The target is a bacterial addiction module antidote protein of the HigA family: MRDRMPPVHPGEILKEEFLKPLGISQTRLSLDTGMPQSRIQEIIAGKRGISADTAVRLATYFGNSAEFWLNCQTTHELEMMDFSGKRSAIITRVLPHALPTVSA

The starting binder is a nanobody: QVQLQESGGGLVQPGGSLRLSCAASGFTSRLYFANWVRQAPEKGLEWVSAIFGREGTIYYKDSVKGRFTVSRDNAKNTLYLQMNSLKPEDAAQYYCAKYAVDENGLRLYRGQGTQVTVSS

A model of the two together, with the target as the first chain:
């Protein structure tokens, strides 16, 4: 039963916000960034995440920050944990360290 | 300055229909990921339906399948939710929400909502 929206993979962002609007093919991206076509294809397909190496290459090429790409990856990873129920399972099994709460 | 403005809510009888609209403006992001969520009194936000990607892949919460239809008009930057066979449990404040990128990554934006009331 699917009661949650599927998360947005960074590959969708690469495809829809960058490649399509700029008219850049996956082949051109591979040539210009030095990444293998298979890495790019898997990222676009949602089968591979954004590593730091990939983030720096994309940021350099598109003129944005590596942090933009890594934040998209982090957001996707955490949303996938919510979507799959893994975050809830972990929260049930891991007890917080009992630190005092500072009140205003 | 981005804005999402919902409209089309109102009072209907059970079994009735409403069509909600969500007008988007000020977005420079080209992401085609938008969804409808709802909130009934004393309840959390509940996801209802989504339309994803340039191809327009559509997802529905099981309890609304066959009764609700999401669509969009990209030329008008408008998202729609056609609600048929409305039930009392569908009564809620309905919000549209849209993913967009900013300089820091992906962000979810939401409007102020439109009220749907279902009563006999």
């Amino acid at each position: 039963m699917r009661d949650r929206m599927p998360p947005v993979h960074p590959g969708e962002i690469l495809k829809e916000e960058f490649l399509k609007p700029l008219g850049i093919s996956q082949t051109r991206l591979s040539l210009d960034t030095g990444m293998p076509q298979s890495r790019i294809q898997e990222i676009i397909a949602g089968k591979r995440g954004i590593s730091a190496d990939t983030a720096v290459r994309l940021a350099t090429y598109f003129g944005n920050s590596a942090e933009f790409w890594l934040n998209c990856q982090t957001t996707h990873e955490l949303e996938m944990m919510d979507f799959s129920g893994k975050r809830s399972a972990i929260i049930t099994r891991v007890l917080p360290h009992a630190l005092p709460t500072v009140s205003a | 300055q981005v804005q999402l403005q919902e409209s089309g809510g109102g009072l209907v009888q059970p079994g009735g229909s409403l069509r909600l609209s969500c007008a988007a403006s000020g977005f420079t992001s080209r992401l085609y990921f938008a969804n409808w969520v709802r909130q009934a009194p004393e309840k959390g936000l509940e996801w209802v339906s989504a339309i994803f990607g340039r191809e327009g892949t559509i997802y529905y919460k099981d309890s609304v399948k066959g009764r609700f239809t999401v669509s969009r008009d990209n030329a008008k930057n408008t998202l729609y939710l056609q609600m048929n066979s409305l039930k009392p449990e569908d009564a809620a404040q309905y919000y549209c929400a849209k993913y967009a990128v900013d300089e820091n990554g992906l962000r979810l934006y939401r409007g102020q909502g439109t009220q749907v009331t279902v009563s006999s």

The site combines a loop near the target's N-terminus, Asp3 to Val8, with neighboring helices. Target Met5, Val8, Ile13 and Phe68 offer hydrophobic surface, while Glu16, Glu17, Lys20 and Glu79 supply charge. Residues are numbered sequentially along each chain, not by an antibody scheme, and belong to the binder unless marked as the target's.

All structures and binding outcomes here are computational estimates, and none has been measured. Each round makes replacements in the parent sequence, meaning the best design so far.

## Round 1: Tyr59 and Val101

Tyr59 to Pro with Val101 to Ile: probably a large impairment. In the parent sequence, Val101 of CDR3 rests against target Ile13, Glu17 and Phe68, while Tyr59 of CDR2 grazes target Pro6. The variant cannot be placed reliably. Isoleucine may crowd the patch, or proline may distort the backbone.

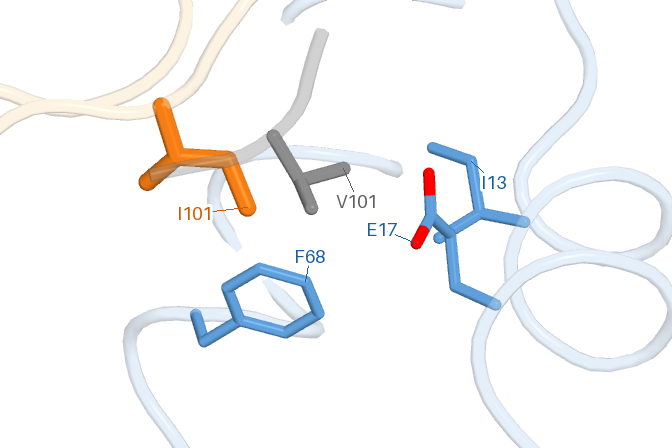
Val101 to Ile overlaid on the parent pose, with the old side chain gray, the new one orange, and target Ile13, Glu17 and Phe68 blue. These views use one predicted model apiece and draw its polar contacts as dashes; the text follows the consensus of the predictions, so the two can differ.

## Round 2: Ser29 and Arg30

Taken together, Ser29 to His and Arg30 to Ile are predicted to disfavor binding strongly. Both original CDR1 residues hydrogen-bond to target Glu17, Arg30 through a backbone bond, and Arg30 also leans on target Pro21. No dependable pose emerges, perhaps because histidine cannot reproduce serine's short-range bond.

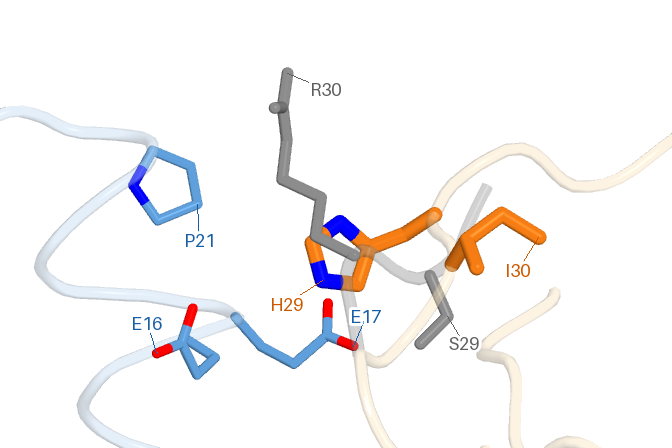
Ser29 to His and Arg30 to Ile on the parent pose, near target Glu17 and Pro21.

## Round 3: Ser29 and Asn104

Under Ser29 to Lys and Asn104 to Trp, the interface is expected to become much weaker. Ser29 bonds to target Glu17, and Asn104 in CDR3 makes a backbone hydrogen bond with target Asn71. Lysine complements glutamate in charge, but both replacements add bulk, which may explain why the variant's placement is uncertain.

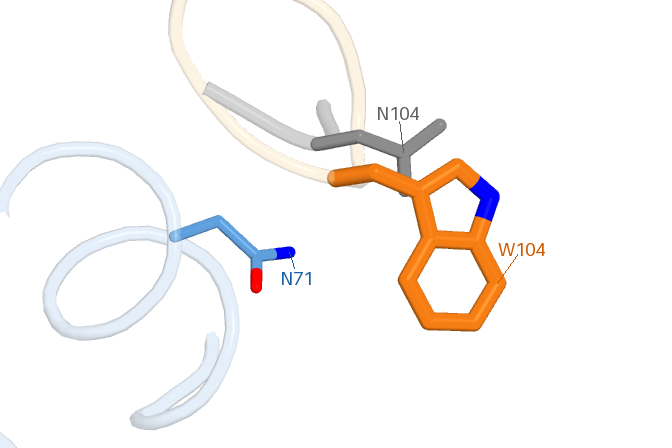
Asn104 to Trp beside target Asn71.

## Round 4: Aromatics in CDR1

Given Ser29 to Tyr and Arg30 to Trp, the model expects greatly diminished binding. The hydrogen bonds to target Glu17 give way to no trustworthy arrangement. Two large rings may be more than this edge can accommodate.

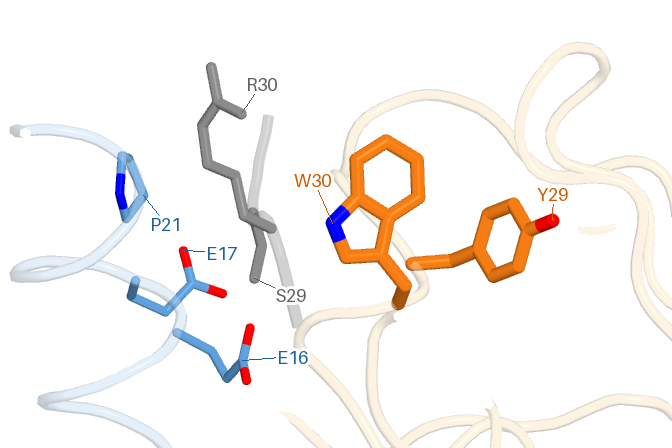
Ser29 to Tyr and Arg30 to Trp on the parent pose, near target Glu17 and Pro21.

## Round 5: Arg30 and Val101

Arg30 to Thr with Val101 to Phe: a severe predicted setback, with no clear binding mode. Threonine may fall short of target Pro21, and phenylalanine may overfill valine's space beside target Ile13 and Phe68.

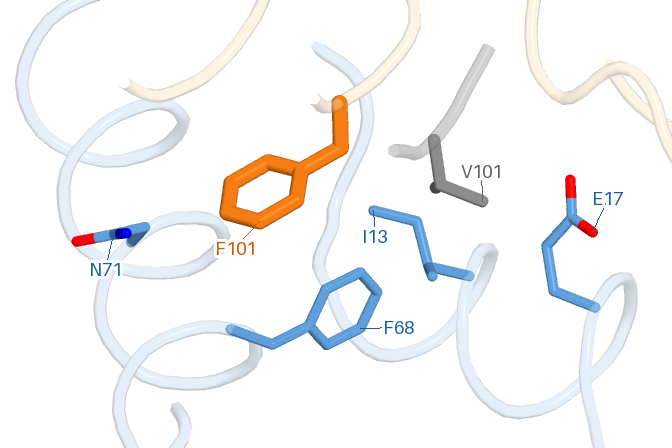
Val101 to Phe on the parent pose, among target Ile13, Glu17, Phe68 and Asn71.

## Round 6: Tyr59 and Glu103

As a pair, Tyr59 to Trp and Glu103 to Asp appear to disfavor modelled binding heavily. Tyr59 only brushes target Pro6, as Glu103 in CDR3 does target Ser65 and Phe68. Such light contacts do not explain why the variant lacks a reliable pose.

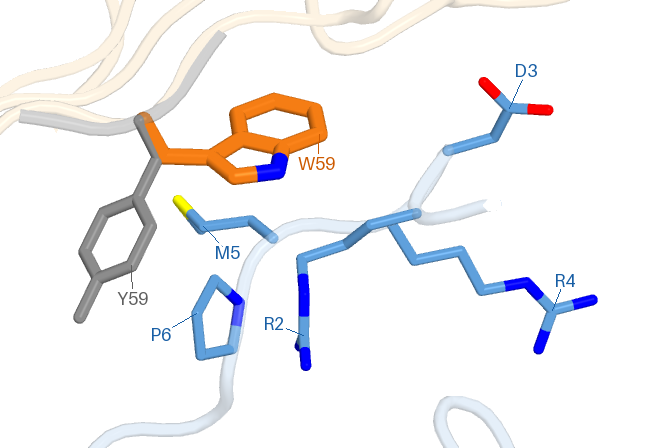
Tyr59 to Trp on the parent pose, along target Arg2 to Pro6.

## Round 7: Arg30 and Leu106

With Arg30 to His and Leu106 to Ala, the computed interface becomes far weaker, and its geometry is unresolved. Leu106 in CDR3 covers target Val8 and Ile13, which alanine is probably too short to do. Histidine may also disturb the contacts with target Glu17 and Pro21.

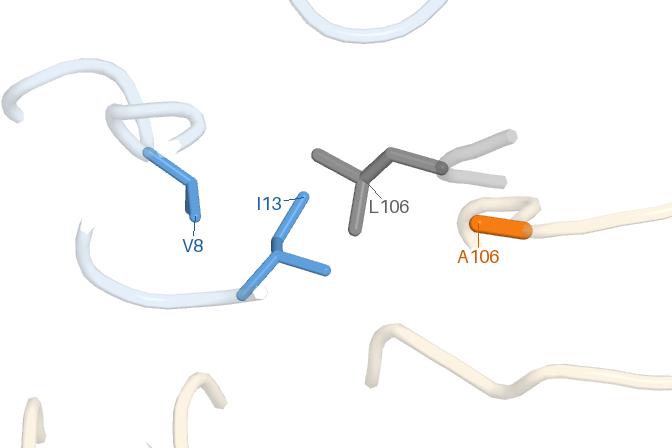
Leu106 to Ala on the parent pose, facing target Val8 and Ile13.

## Round 8: Leu31 and Val101

Given Leu31 to His and Val101 to Tyr, expected binding falls sharply. Both original side chains lie against target Ile13 and Glu17. The variant has no convincing pose, suggesting that polar rings suit this shared patch less well than aliphatic groups.

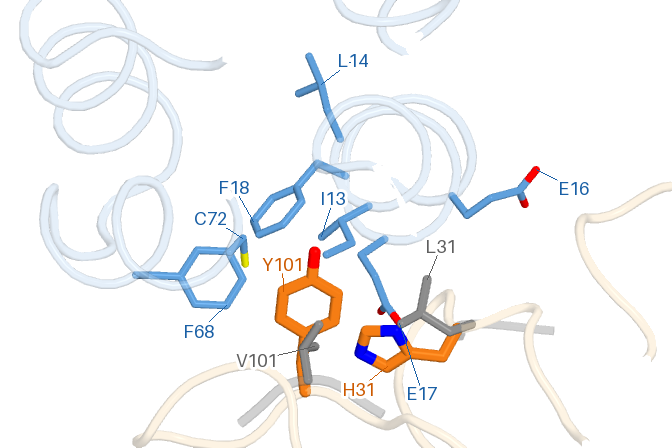
Leu31 to His and Val101 to Tyr on the parent pose, around target Ile13, Glu17 and Phe68.

## Round 9: Arg30, Arg54 and Tyr99

Arg30 to Ser, Arg54 to Asp and Tyr99 to Lys: a probable improvement. In CDR3, Tyr99 touches target Met5 and Val8, whereas Lys99 keeps the Met5 contact and adds a salt bridge to target Glu79. In CDR2, Arg54 pairs with target Glu16 but sits near the like charge of target Lys20. Asp54 instead bridges to that lysine and makes a backbone hydrogen bond with the glutamate.

Ser30 gives up arginine's contacts, and Leu31 lets go of target Glu17. Better charge pairing plausibly outweighs these losses, though no replacement is isolated. All three enter the parent sequence.

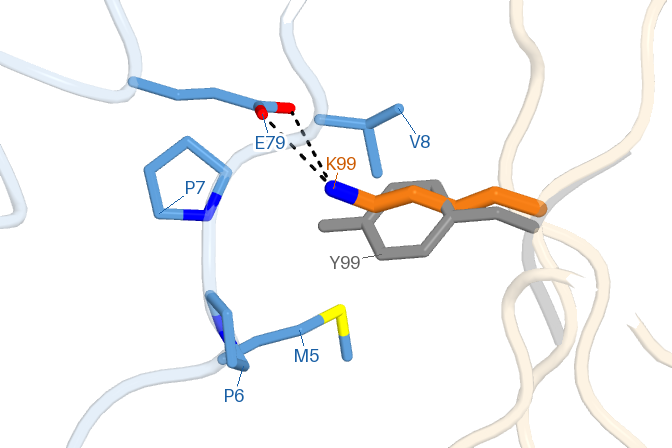
Tyr99 to Lys with target Met5, Val8 and Glu79.

## Round 10: Phe33 and Glu55

Together, Phe33 to Pro and Glu55 to Ile are predicted to disfavor binding strongly. Phe33 in CDR1 spans target Val8, Glu12, Glu16 and Glu17, while proline, in a shifted pose, meets only target Met5. Ile55 removes a like charge near target Glu16 but also a salt bridge to target Lys20. Either loss of contact could be responsible.

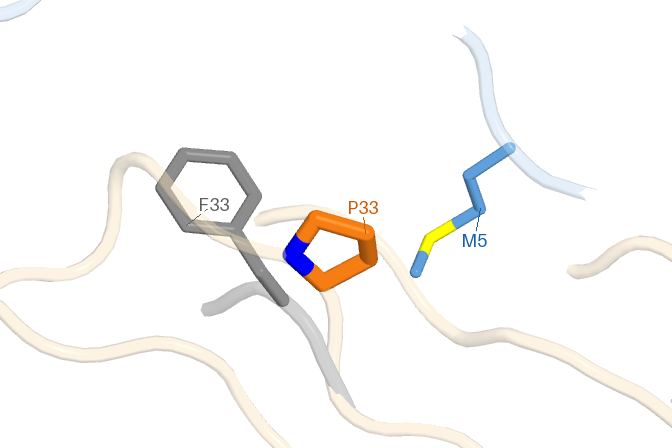
Phe33 to Pro near target Met5, with the old binder laid onto the new pose.

## Round 11: Phe33 and Val101

Under Phe33 to Arg and Val101 to Arg, the modelled interface becomes much weaker, with no settled pose. Nearby target glutamates could pair with arginine, but the original residues also cover target Val8 and Phe68, where burying a charge is probably costly.

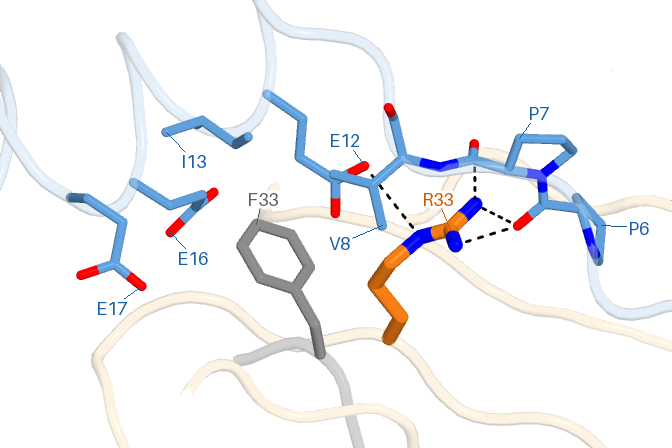
Phe33 to Arg among target Val8, Glu12, Glu16 and Glu17.

## Round 12: Ser30 and Tyr32

Given Ser30 to Arg and Tyr32 to Asn, the model expects improved binding. Neither residue at position 30 holds a steady contact here, and Asn32 merely skims target Glu16 and Glu17, where tyrosine presses against Glu16. Phe33 also loses target Glu16, and Asp54 now sits near that like charge. The contacts do not explain the gain. Both replacements carry forward.

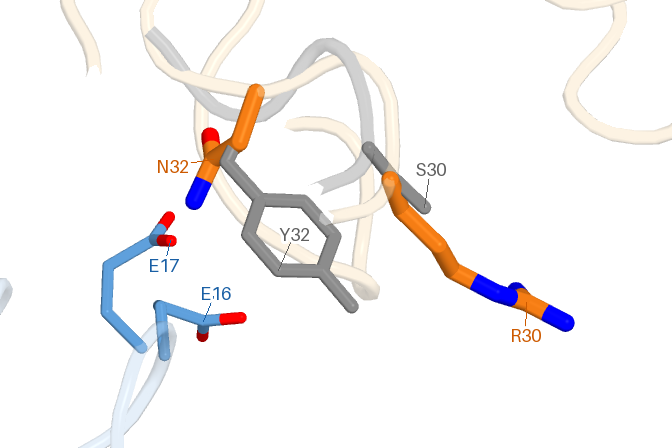
Ser30 to Arg and Tyr32 to Asn with target Glu16 and Glu17.

## Round 13: Phe33 and Ala34

Phe33 to Val with Ala34 to Glu: a likely improvement. Valine keeps the contact with target Val8 and drops those with target Glu12 and Glu17. Position 34 has no steady contact before or after. Meanwhile, Arg30 regains target Glu17 and Pro21, and Leu31 settles against target Ile13, so the pair may let CDR1 seat better. Both are kept.

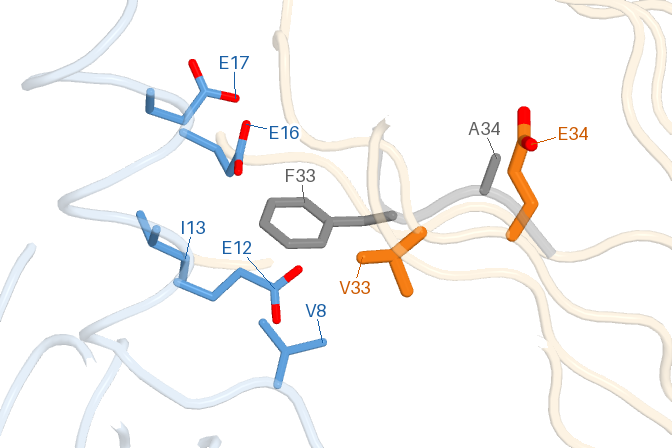
Phe33 to Val and Ala34 to Glu with target Val8, Glu12, Ile13 and Glu17.

## Round 14: Asp54 and Leu106

In combination, Asp54 to Tyr and Leu106 to His appear to cut predicted binding severely. Tyrosine removes a like charge near target Glu16 but hardly reaches it. His106 retains leucine's contacts with target Ile13 and Thr75, yet trades target Val8 for Cys72. A polar ring may serve this hydrophobic surface poorly.

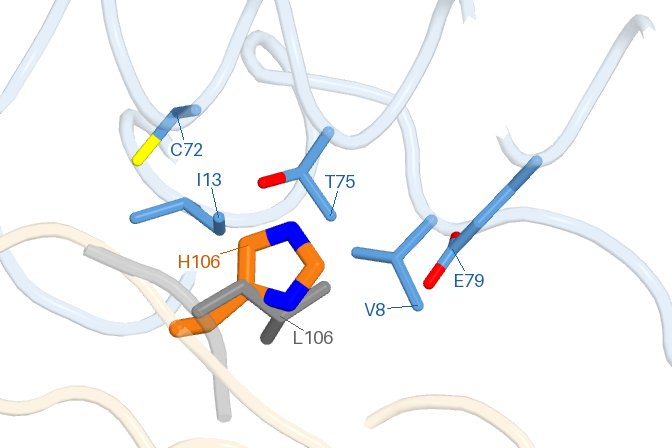
Leu106 to His among target Val8, Ile13, Cys72 and Thr75.

## Round 15: Val101 and Asp102

Under Val101 to Asn and Asp102 to Phe, the interface is expected to weaken greatly, and no credible pose remains. Asp102 only grazes target Phe68, while Val101 sits against target Ile13, Glu17 and Phe68. Asparagine is near valine in size, so its polarity is a suspect, as is phenylalanine's bulk.

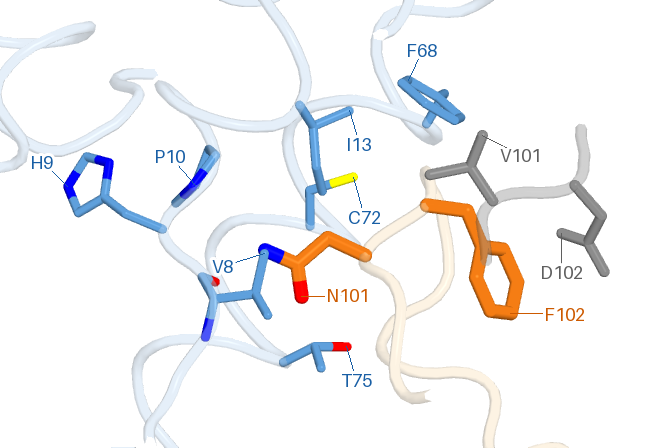
Val101 to Asn and Asp102 to Phe on the parent pose, near target Ile13 and Phe68.

## Round 16: Positions 54 and 106

Given Asp54 to Arg and Leu106 to Met, the model expects better binding. Flexible, nonpolar methionine keeps target Val8 and Ile13 covered while releasing target Thr75, and Leu31 gains packing against target Glu17. Arg54 exchanges one like-charge neighbor, target Glu16, for another, target Lys20. That hints at packing as the cause, but the effects cannot be separated. Both replacements join the parent sequence.

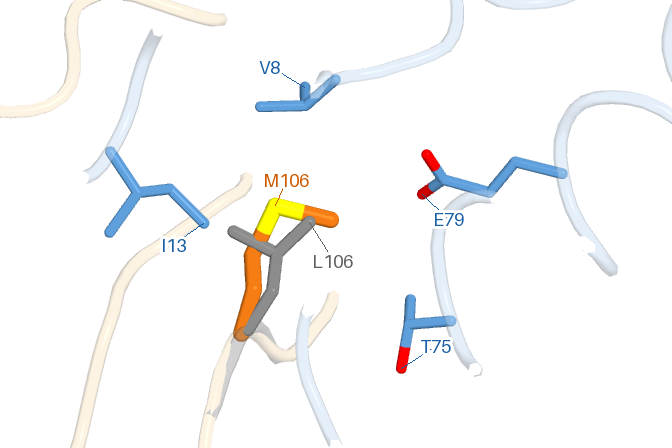
Leu106 to Met with target Val8, Ile13 and Thr75.

## Round 17: Ser29 and Gly105

Ser29 to Lys with Gly105 to Val: probably a major impairment, leaving the pose undetermined. Lysine may fail to replace serine's bond to target Glu17. Gly105 lightly touches target Phe68 and Cys72, and valine could crowd them or strain CDR3.

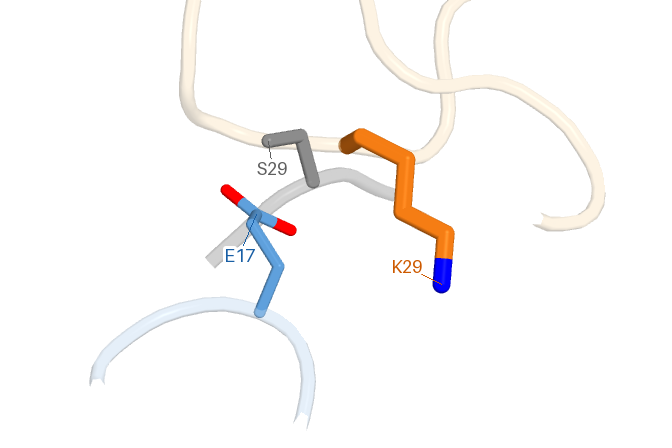
Ser29 to Lys beside target Glu17.

## Round 18: Arg30 and Leu31

Taken together, Arg30 to Tyr and Leu31 to Lys are predicted to disfavor binding heavily. Both original residues make backbone hydrogen bonds with target Glu17, and Leu31 covers target Ile13. The variant finds no reliable placement, possibly because lysine brings charge to that nonpolar contact.

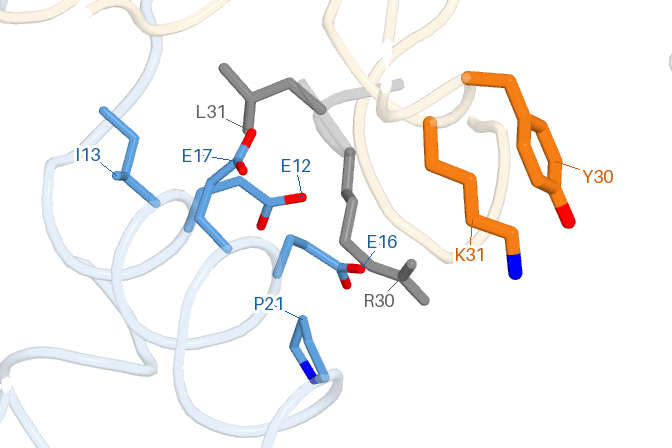
Arg30 to Tyr and Leu31 to Lys on the parent pose, near target Ile13, Glu17 and Pro21.

## Round 19: Asn35, Val101 and Met106

Under Asn35 to Val, Val101 to Asn and Met106 to Tyr, the computed interface becomes far weaker. In the parent sequence, these residues collectively cover target Met5, Val8, Ile13 and Phe68. Disturbing so much hydrophobic packing at once may be why no dependable pose appears.

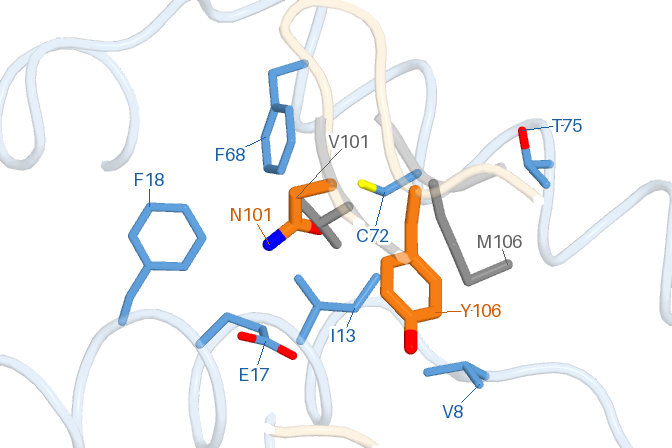
Val101 to Asn and Met106 to Tyr among target Val8, Ile13 and Phe68.

## What this target wants

The best design comes from round 16 and is predicted to bind far better than the start: QVQLQESGGGLVQPGGSLRLSCAASGFTSRLNVENWVRQAPEKGLEWVSAIFGREGTIYYKDSVKGRFTVSRDNAKNTLYLQMNSLKPEDAAQYYCAKKAVDENGMRLYRGQGTQVTVSS

Its net changes are Tyr32 to Asn, Phe33 to Val, Ala34 to Glu, Tyr99 to Lys and Leu106 to Met.

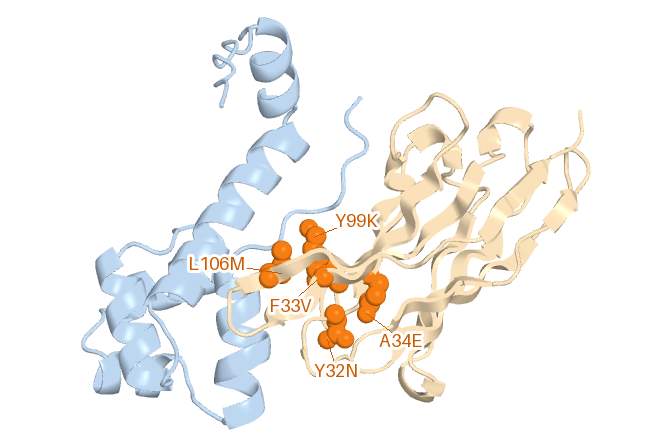
The final complex, with the target pale blue, the binder pale orange, and side chains that differ from the start as orange spheres.

The predictions favor nonpolar, nonaromatic side chains over target Val8, Ile13 and Phe68, supplied by Leu31, Val33, Val101 and Met106. Polar contacts surround them: Ser29 and backbone bonds at positions 30 and 31 hold target Glu17, Asn104 meets target Asn71, and Lys99 lies along target Met5 while pairing with target Glu79. Trp47 and Phe52 cover the target's N-terminal loop, where Lys61 pairs with target Asp3. Position 54, near opposite target charges, shows no clear charge preference.

The predictions disfavor variants with larger residues at 29, polar ones at 31, proline or arginine at 33, alanine or polar rings at 106, and any tested substitute for Val101. Because every replacement comes with at least one other, these are patterns to avoid, with the cost of each still uncertain.